Side-chain choices for a minibinder against LptA

An exposed β-strand poses a particular chemical problem. Its backbone offers hydrogen bonds to almost any strand that lies alongside it, so a specific partner must also accommodate its side chains, which at this site are a mixture of hydrophobic, acidic and basic groups. The target is the lipopolysaccharide export system protein LptA from Sphaerotilaceae, and the binder is a miniprotein of 69 residues. All structures here are predicted, and each verdict on binding is computed from them rather than measured.

The target sequence is: MPFMPSFRPLSLALALLAGLALWQPTPVQAERADRAKKLEIEADQFDHNDLTRVSVLTGNVVLTKGSLVIKADRVEVREGRDGFRTAVASGTGGRQATFRQKRDTPNEHIEGQADRLEYEERRDGVRFVNNAVVRLLRSGTAGDEITGNLITYDGTSEQFSVSGGPGRAGTAAGASGGRVRAVLAPREGTEAAEAARAAEAAASGTRR

The starting binder sequence is: DDNSFSFRPPDGSRFVLVMPPAFVRTTPDGTTTRIYEFVDSDGKTYTLTGVKKDDKSKFFLDGKEIPPN

Co-folded model of the target and the binder:
């Protein structure tokens, strides 16, 4: 997403500075910068209690930290005593919260949605709770897809954990008893990825 | 005695709240200071400062004390 804002949000300033002489494209090996990234939340209303350390944001909320983007009707941010925050995002009126984040592999994104998202800043982890769908995208094209009642994604290790949630009451789709579904795309090998377009023309070698 | 407050830009526009990563400043006397930066759709910034000592908070918007909720 381009750097459209002309105002000076700090995280957007990092994205926009690529056009100045002091800015250079940063290789992916600098992915450790996420710990220094600011948390930015766009909303209509902010309510904070300094004794409980809970902030509530409402109104078409967009939470951003680096490449991580969560959208919801309501986001509750709680600050722990170590300064790391947790965020709980949810929708109203049957709407879901959504999640998107770049992966370390170039051109890969994870996208997801659920009735509730629980993000932990310290671990860069997210839980997708109830009616969850998570997709891995490669170059904007859909790849792996996972559905379930609880999906956990660890942004550091980039691993998924899925539970159908025996005993978890499903929604309309969950009437099937908390089943877990996964649709996996072929792993990116060099030539195999381009062959997946044809589905039957996969490269004969695993790697080159 | 109330330790809460609410914020909305005076013109009713949306805002972006900017929070620095994992930052809280506490002085030796136990005073904790937090800084919240809001940026509205016109790019105007508002700085909210929360100062807490002995479980009592004071809030300042652009340096002017404001009442809690």
């Amino acid at each position: 997403m381009p750097f459209m804002p002309s105002f000076r949000p700090l995280s957007l300033a990092l994205a926009l500075l690529a056009g100045l002489a002091l800015w250079q494209p940063t290789p992916v090996q600098a992915e450790r910068a996420d710990r220094a990234k600011k948390l930015e939340i766009e909303a209509d209303q902010f309510d904070h209690n300094d004794l409980t350390r809970v902030s509530v944001l409402t109104g078409n909320v967009v939470l951003t930290k680096g490449s991580l983007v969560i959208k919801a009707d309501r986001v509750e941010v709680r600050e722990g005593r170590d300064g790391f925050r947790t965020a709980v995002a949810s929708g109203t009126g049957g709407r879901q919260a959504t999640f998107r984040q770049k992966r370390d592999t170039p051109n890969e994104h994870i996208e997801g949605q659920a009735d509730r998202l629980e993000y932990e800043e310290r671990r860069d982890g997210v839980r997708f709770v109830n009616n969850a769908v998570v997709r891995l995208l490669r170059s904007g094209t859909a790849g792996d897809e996972i559905t379930g009642n609880l999906i956990t994604y660890d942004g550091t290790s980039e691993q998924f954990s899925v539970s159908g949630g025996p005993g978890r009451a499903g929604t309309a789709a969950g009437a099937s008893g908390g089943r877990v579904r996964a649709v996996l795309a072929p792993r990116e090998g060099t030539e195999a990825a381009e062959a997946a377009r044809a589905a039957e023309a996969a490269a004969s070698g695993t790697r080159r | 005695d109330d330790n809460s407050f609410s914020f909305r830009p005076p013109d009713g526009s949306r805002f972006v709240l900017v929070m620095p990563p994992a930052f809280v400043r506490t002085t030796p006397d136990g005073t904790t200071t937090r800084i919240y930066e809001f940026v509205d759709s016109d790019g105007k910034t508002y700085t909210l400062t929360g100062v807490k000592k002995d479980d009592k908070s004071k809030f300042f918007l652009d340096g002017k004390e404001i009442p809690p909720n």

In the starting model, the binder's first strand pairs through F5 and F7 with the backbone of target H48 and F46. Its second strand and the following loop pair through F15, L17 and M19 with target A43, I41 and L39. Hydrophobic binder side chains gather around target F46, while binder R14 forms salt bridges with target E42 and D44. Each step makes a mutation in the running best, which at the outset is this design.

Step 1 is F7→I, in the binder's first strand. What this variant does to predicted binding, relative to the running best, is essentially nothing. Isoleucine keeps the backbone hydrogen bond to target F46 and rests against that residue, as phenylalanine does. An aromatic ring therefore seems unnecessary here. The starting design remains the running best.

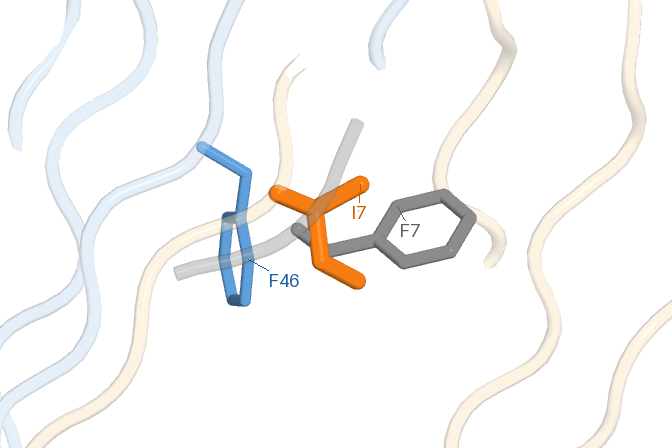
F7→I beside target F46, with the old side chain in gray, the new one in orange and target residues in blue. Throughout, dashed lines are the polar contacts of just the one model drawn; the text follows the consensus of the predictions, so the two can differ.

Step 2 is G43→V, in the binder's fifth strand. Modelled binding of the target after this mutation remains comparable. Neither glycine nor valine makes a lasting contact with the target, so the added hydrophobic surface presumably has nothing to act on across the interface. The mutation is not kept.

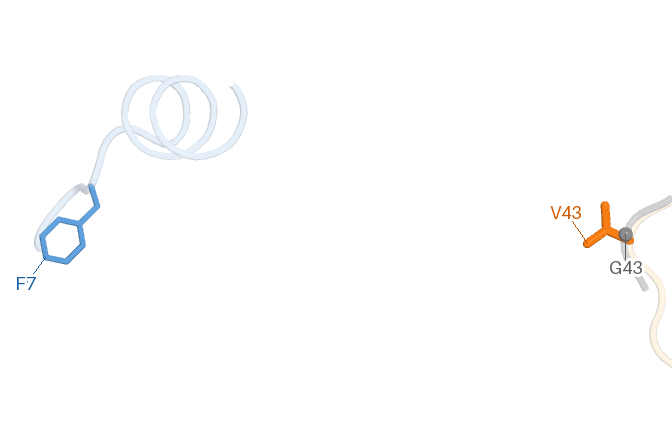
G43→V in the binder, with the target's own F7 also drawn.

Step 3 is F15→L, in the binder's second strand. This variant's predicted grip on the target is looser than before. Phenylalanine lies across target A43, D44 and Q45 and extends to F46 and L57. Leucine preserves the nearer contacts and the backbone hydrogen bond to target A43, but no longer reaches target F46 or L57. The likely lesson is that a side chain here must be large enough to span the hydrophobic patch. Binder F15 stays.

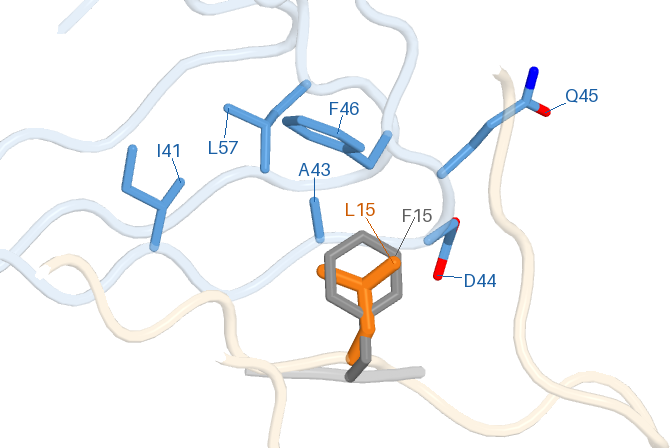
F15→L among target I41, A43, D44, Q45, F46 and L57.

Step 4 is P20→D, in the loop after the binder's second strand. Taken on its own, this mutation appears to favor binding strongly in the prediction. Proline offers a backbone hydrogen bond to target R85, whereas aspartate lies against target K38 and forms a salt bridge with it. The binder also shifts on the target: the backbone of binder M19 takes over the bond to target R85, and binder P21 leaves target K37 and K38.

A carboxylate plausibly suits this basic corner of the site, and removing the proline ring may also let the loop settle differently. This step cannot separate those effects. The P20→D variant becomes the running best.

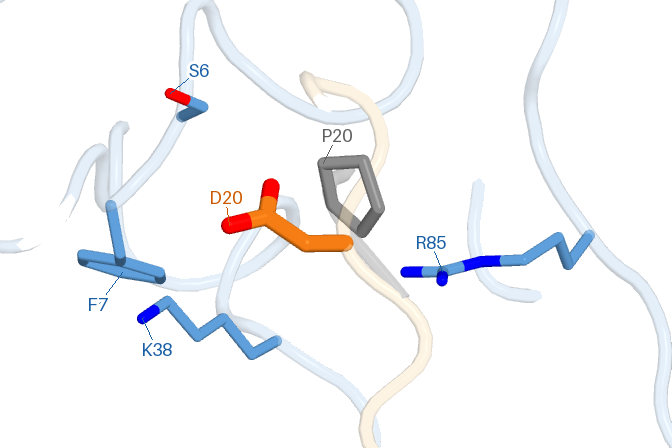
P20→D with target K38 and R85, along with the target's S6 and F7.

Step 5 is G50→I, in the binder's fifth strand. After this mutation, the binder is predicted to hold on to the target more tightly than the running best does. Glycine has no stable contact, and isoleucine only grazes target H48 and D50. Farther away, binder D20 gains a salt bridge to target R85, and binder V18 and M19 come against target E40 and I41, respectively. Some contacts disappear, including the salt bridge from binder R34 to target E79. Because the isoleucine itself touches so little, the benefit may come from a small adjustment in how the binder sits. The running best now carries P20→D/G50→I.

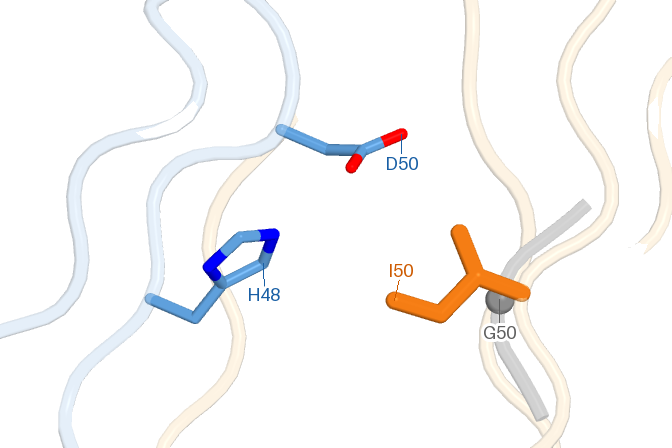
G50→I near target H48 and D50.

Step 6 examines L17→I, in the binder's second strand. Computed binding to the target is essentially unaffected by it. Both isomers pair with the backbone of target I41 and touch target F46. Isoleucine also leans against target I41, but the added contact brings no clear advantage. Either aliphatic shape seems to fit, and binder L17 is retained.

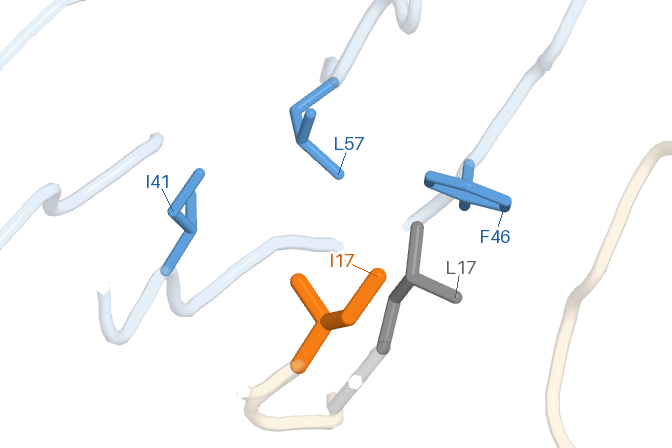
L17→I with target I41, F46 and L57.

Step 7 is K52→R, in the binder's fifth strand. Relative to the running best, this variant does almost nothing to predicted binding. Arginine keeps lysine's hydrogen bond to the backbone of target D50, adds a salt bridge to that residue, and lies against both it and target L51. It also brings positive charge close to target R53. Attraction and repulsion may roughly cancel on this patch of mixed charge. The lysine stays.

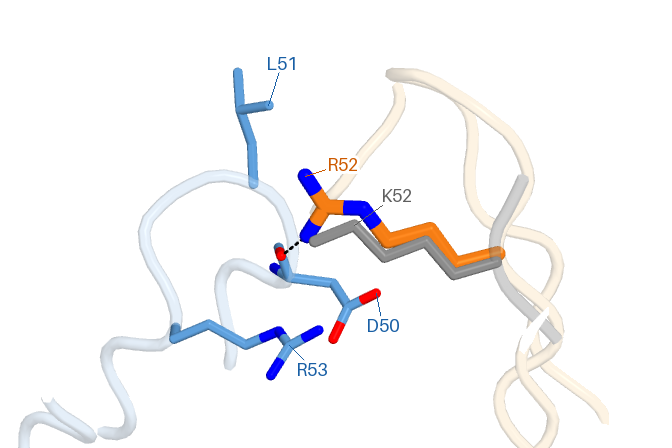
K52→R beside target D50, L51 and R53.

Step 8 is F38→E, in the binder's fourth strand. Modelled binding of the target deteriorates after this mutation. Phenylalanine sits against target F46, whereas glutamate makes only glancing contact. The probable cost is lost aromatic packing, together with the presence of a strongly hydrated carboxylate beside a hydrophobic cluster. A new contact between binder F5 and target H48 does not make up the difference, and binder F38 is kept.

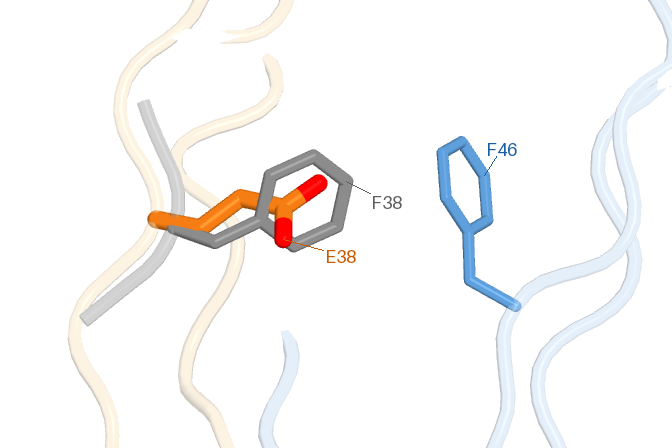
F38→E next to target F46.

Step 9 is D20→E, which lengthens the binder's acidic loop residue by a methylene group. The variant's grip on the target is expected to be looser than before. In the running best, aspartate touches target K38, hydrogen bonds to the backbone of target L39 and forms a salt bridge with target R85. Glutamate pairs its charge with target K38 instead, loses the bond to L39 and holds R85 through a backbone hydrogen bond. Binder M19 also loses its packing against target I41 and V77. Since the charge is unchanged, side-chain length and geometry probably account for the result. The aspartate stays.

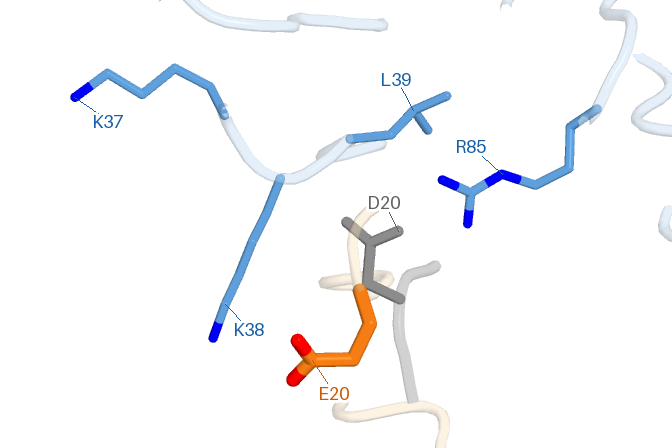
D20→E with target K37, K38, L39 and R85.

Step 10 is R8→D, in the loop after the binder's first strand. By itself, this mutation appears to disfavor binding in the model. Arginine lies along target Q45 and hydrogen bonds to it, while aspartate scarcely reaches target D44 and Q45. The hydrogen bond from binder S4 to target N49 is lost as well. Either the missing contacts or repulsion from target D44 could be responsible, and a charge reversal alone cannot distinguish them. The running best is unchanged.

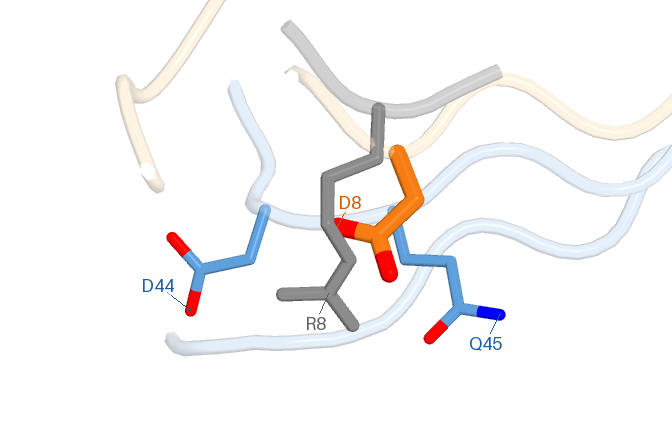
R8→D near target D44 and Q45.

Step 11 is D20→M. After this mutation, the binder is predicted to hold the target more loosely than the running best does. Methionine still rests against target K38, and its backbone hydrogen bonds to target R85, but the salt bridge to R85 and the bond to the backbone of target L39 are gone. Taken with proline and glutamate, this result suggests that the position calls for both a negative charge and a short side chain. Binder D20 is retained.

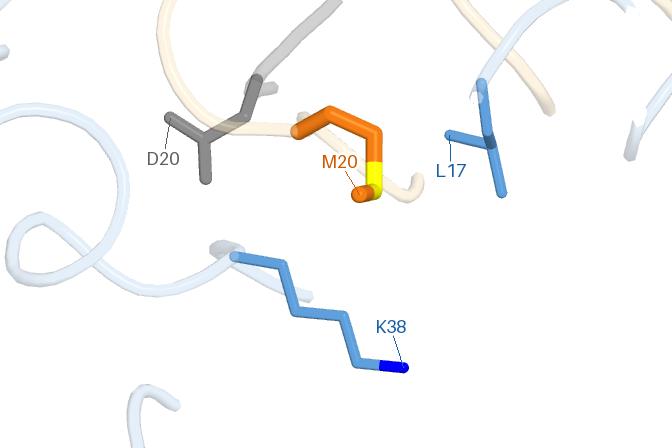
D20→M with target K38 and the target's own L17.

Step 12 examines F7→Q, in the binder's first strand. Predicted binding is little affected by it. Glutamine maintains both the backbone hydrogen bond and the packing with target F46, perhaps using its methylene groups in place of the ring. As with isoleucine, strand pairing seems to matter more here than the identity of the side chain. The mutation is not carried forward.

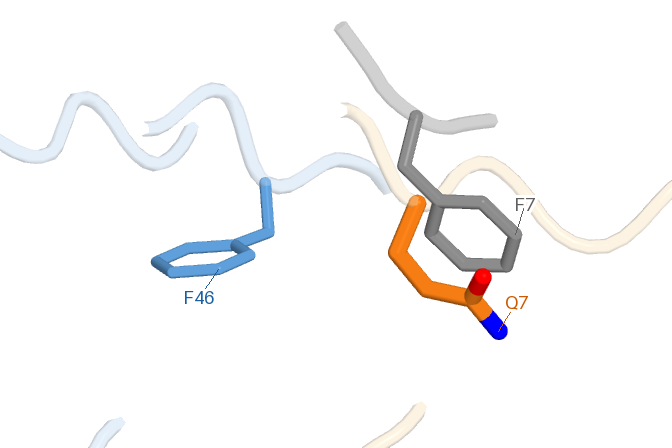
F7→Q beside target F46.

Step 13 is F5→V, also in the binder's first strand. Its effect on computed binding, relative to the running best, is to improve it. Both residues pair with the backbone of target H48, but phenylalanine leans toward target F46, whereas valine sits against H48 itself. Elsewhere, binder F59 loses contact with target D50. The contacts do not clearly explain the gain, although valine is β-branched and favors strand conformations, so it may steady the pairing. The running best becomes F5→V/P20→D/G50→I.

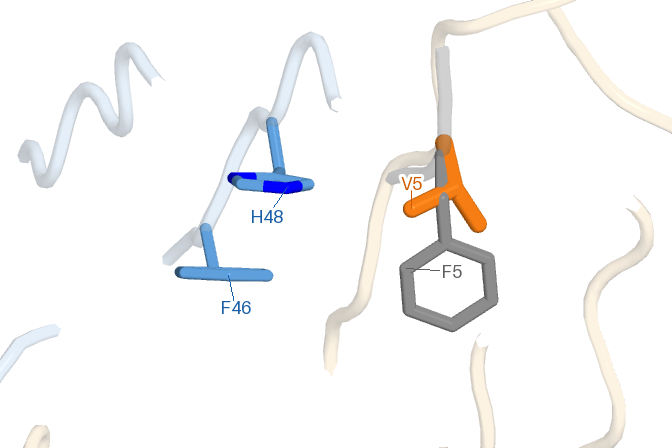
F5→V with target F46 and H48.

Step 14 is I50→N, in the binder's fifth strand. Predicted binding of the target worsens after this mutation. Isoleucine, which now rests against target D50, gives way to an amide that hydrogen bonds to it. At the other end of the interface, binder D20 loses its links to target L39 and R85, and binder M19 leaves target I41, while the salt bridge from binder R34 to target E79 returns.

This largely reverses the changes that accompany G50→I. It supports the inference that isoleucine helps seat the binder in a way that neither glycine nor asparagine does, and that a new local hydrogen bond need not repay losses elsewhere. Binder I50 stays.

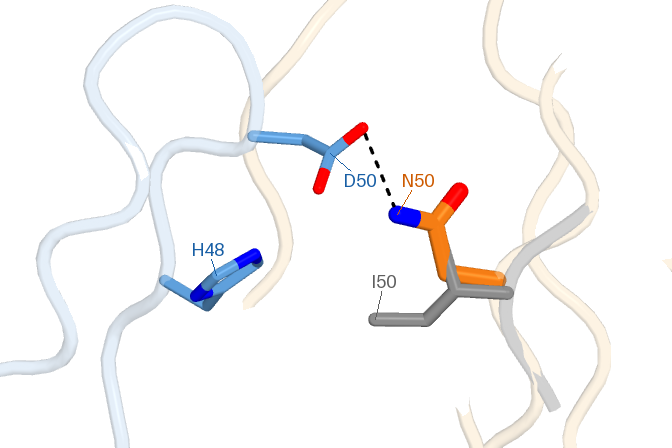
I50→N near target H48 and D50.

Step 15 is F7→E, in the binder's first strand. This variant's modelled grip is no tighter or looser than before. Glutamate, like phenylalanine, pairs with the backbone of target F46 and lies against it. The same substitution is unfavorable at binder position 38, which also touches target F46, so sharing a partner evidently does not give positions the same requirements. The running best keeps F7.

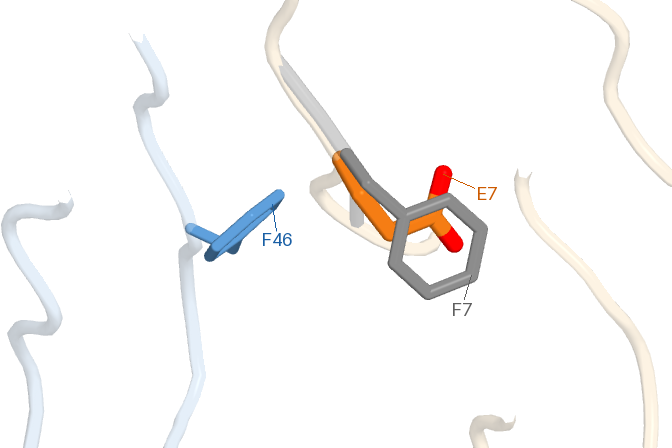
F7→E beside target F46.

Step 16 is R8→A, in the loop after the binder's first strand. Taken alone, it appears neutral for predicted binding. Alanine gives up arginine's hydrogen bond to target Q45 and simply touches that residue. The bond thus seems dispensable, which makes an acid near target D44 the more likely explanation for the result with R8→D. The mutation is not kept.

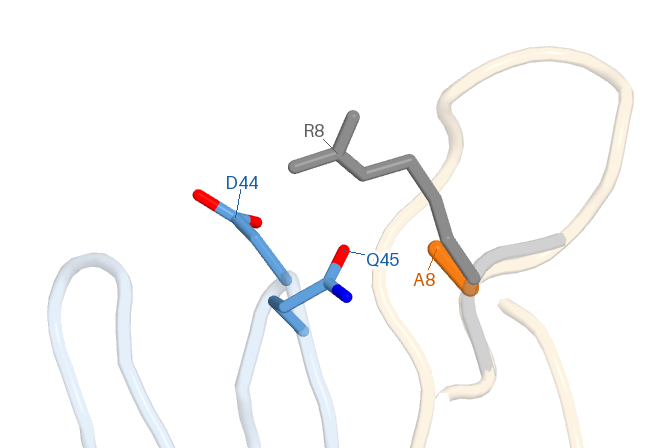
R8→A near target D44 and Q45.

The best design overall is F5→V/P20→D/G50→I, which is predicted to bind far better than the starting design and has a confidently modelled interface. Its sequence is: DDNSVSFRPPDGSRFVLVMDPAFVRTTPDGTTTRIYEFVDSDGKTYTLTIVKKDDKSKFFLDGKEIPPN

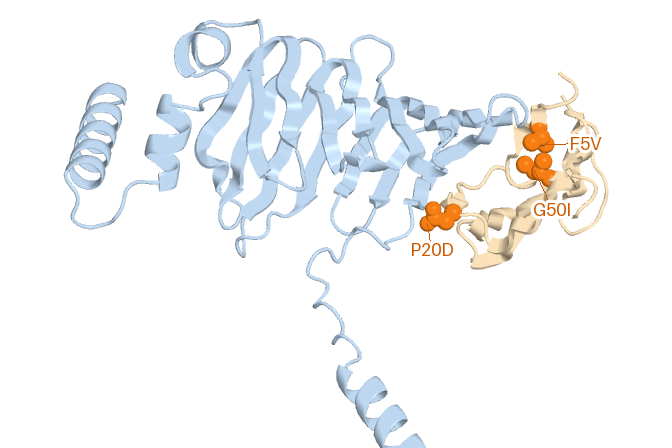
The whole final complex, with the target in pale blue, the binder in pale orange and the side chains of F5→V/P20→D/G50→I as orange spheres.

The predictions favor a binder that pairs its backbone with the target from L39 to D50 and covers the hydrophobic surface around target F46. Phenylalanine is preferred at binder positions 15 and 38, while either leucine or isoleucine serves at 17. At binder position 20 they favor aspartate, whose short acidic side chain engages target R85 and the backbone of L39. Valine is preferred to phenylalanine at binder position 5, against target H48, and isoleucine to glycine or asparagine at 50, beside target D50. Binder R14 and M19 also make extensive contacts, although no mutation tests them.

Binder position 7 tolerates aromatic, aliphatic, polar and acidic side chains with its strand pairing intact, and neither valine at 43 nor arginine at 52 makes a clear difference. Position 8 accepts arginine or alanine. What the predictions advise against in the binder is aspartate at 8 near target D44, glutamate at 38 beside target F46, a side chain at 15 too short to reach the hydrophobic patch, and proline, glutamate or methionine in place of the aspartate at 20.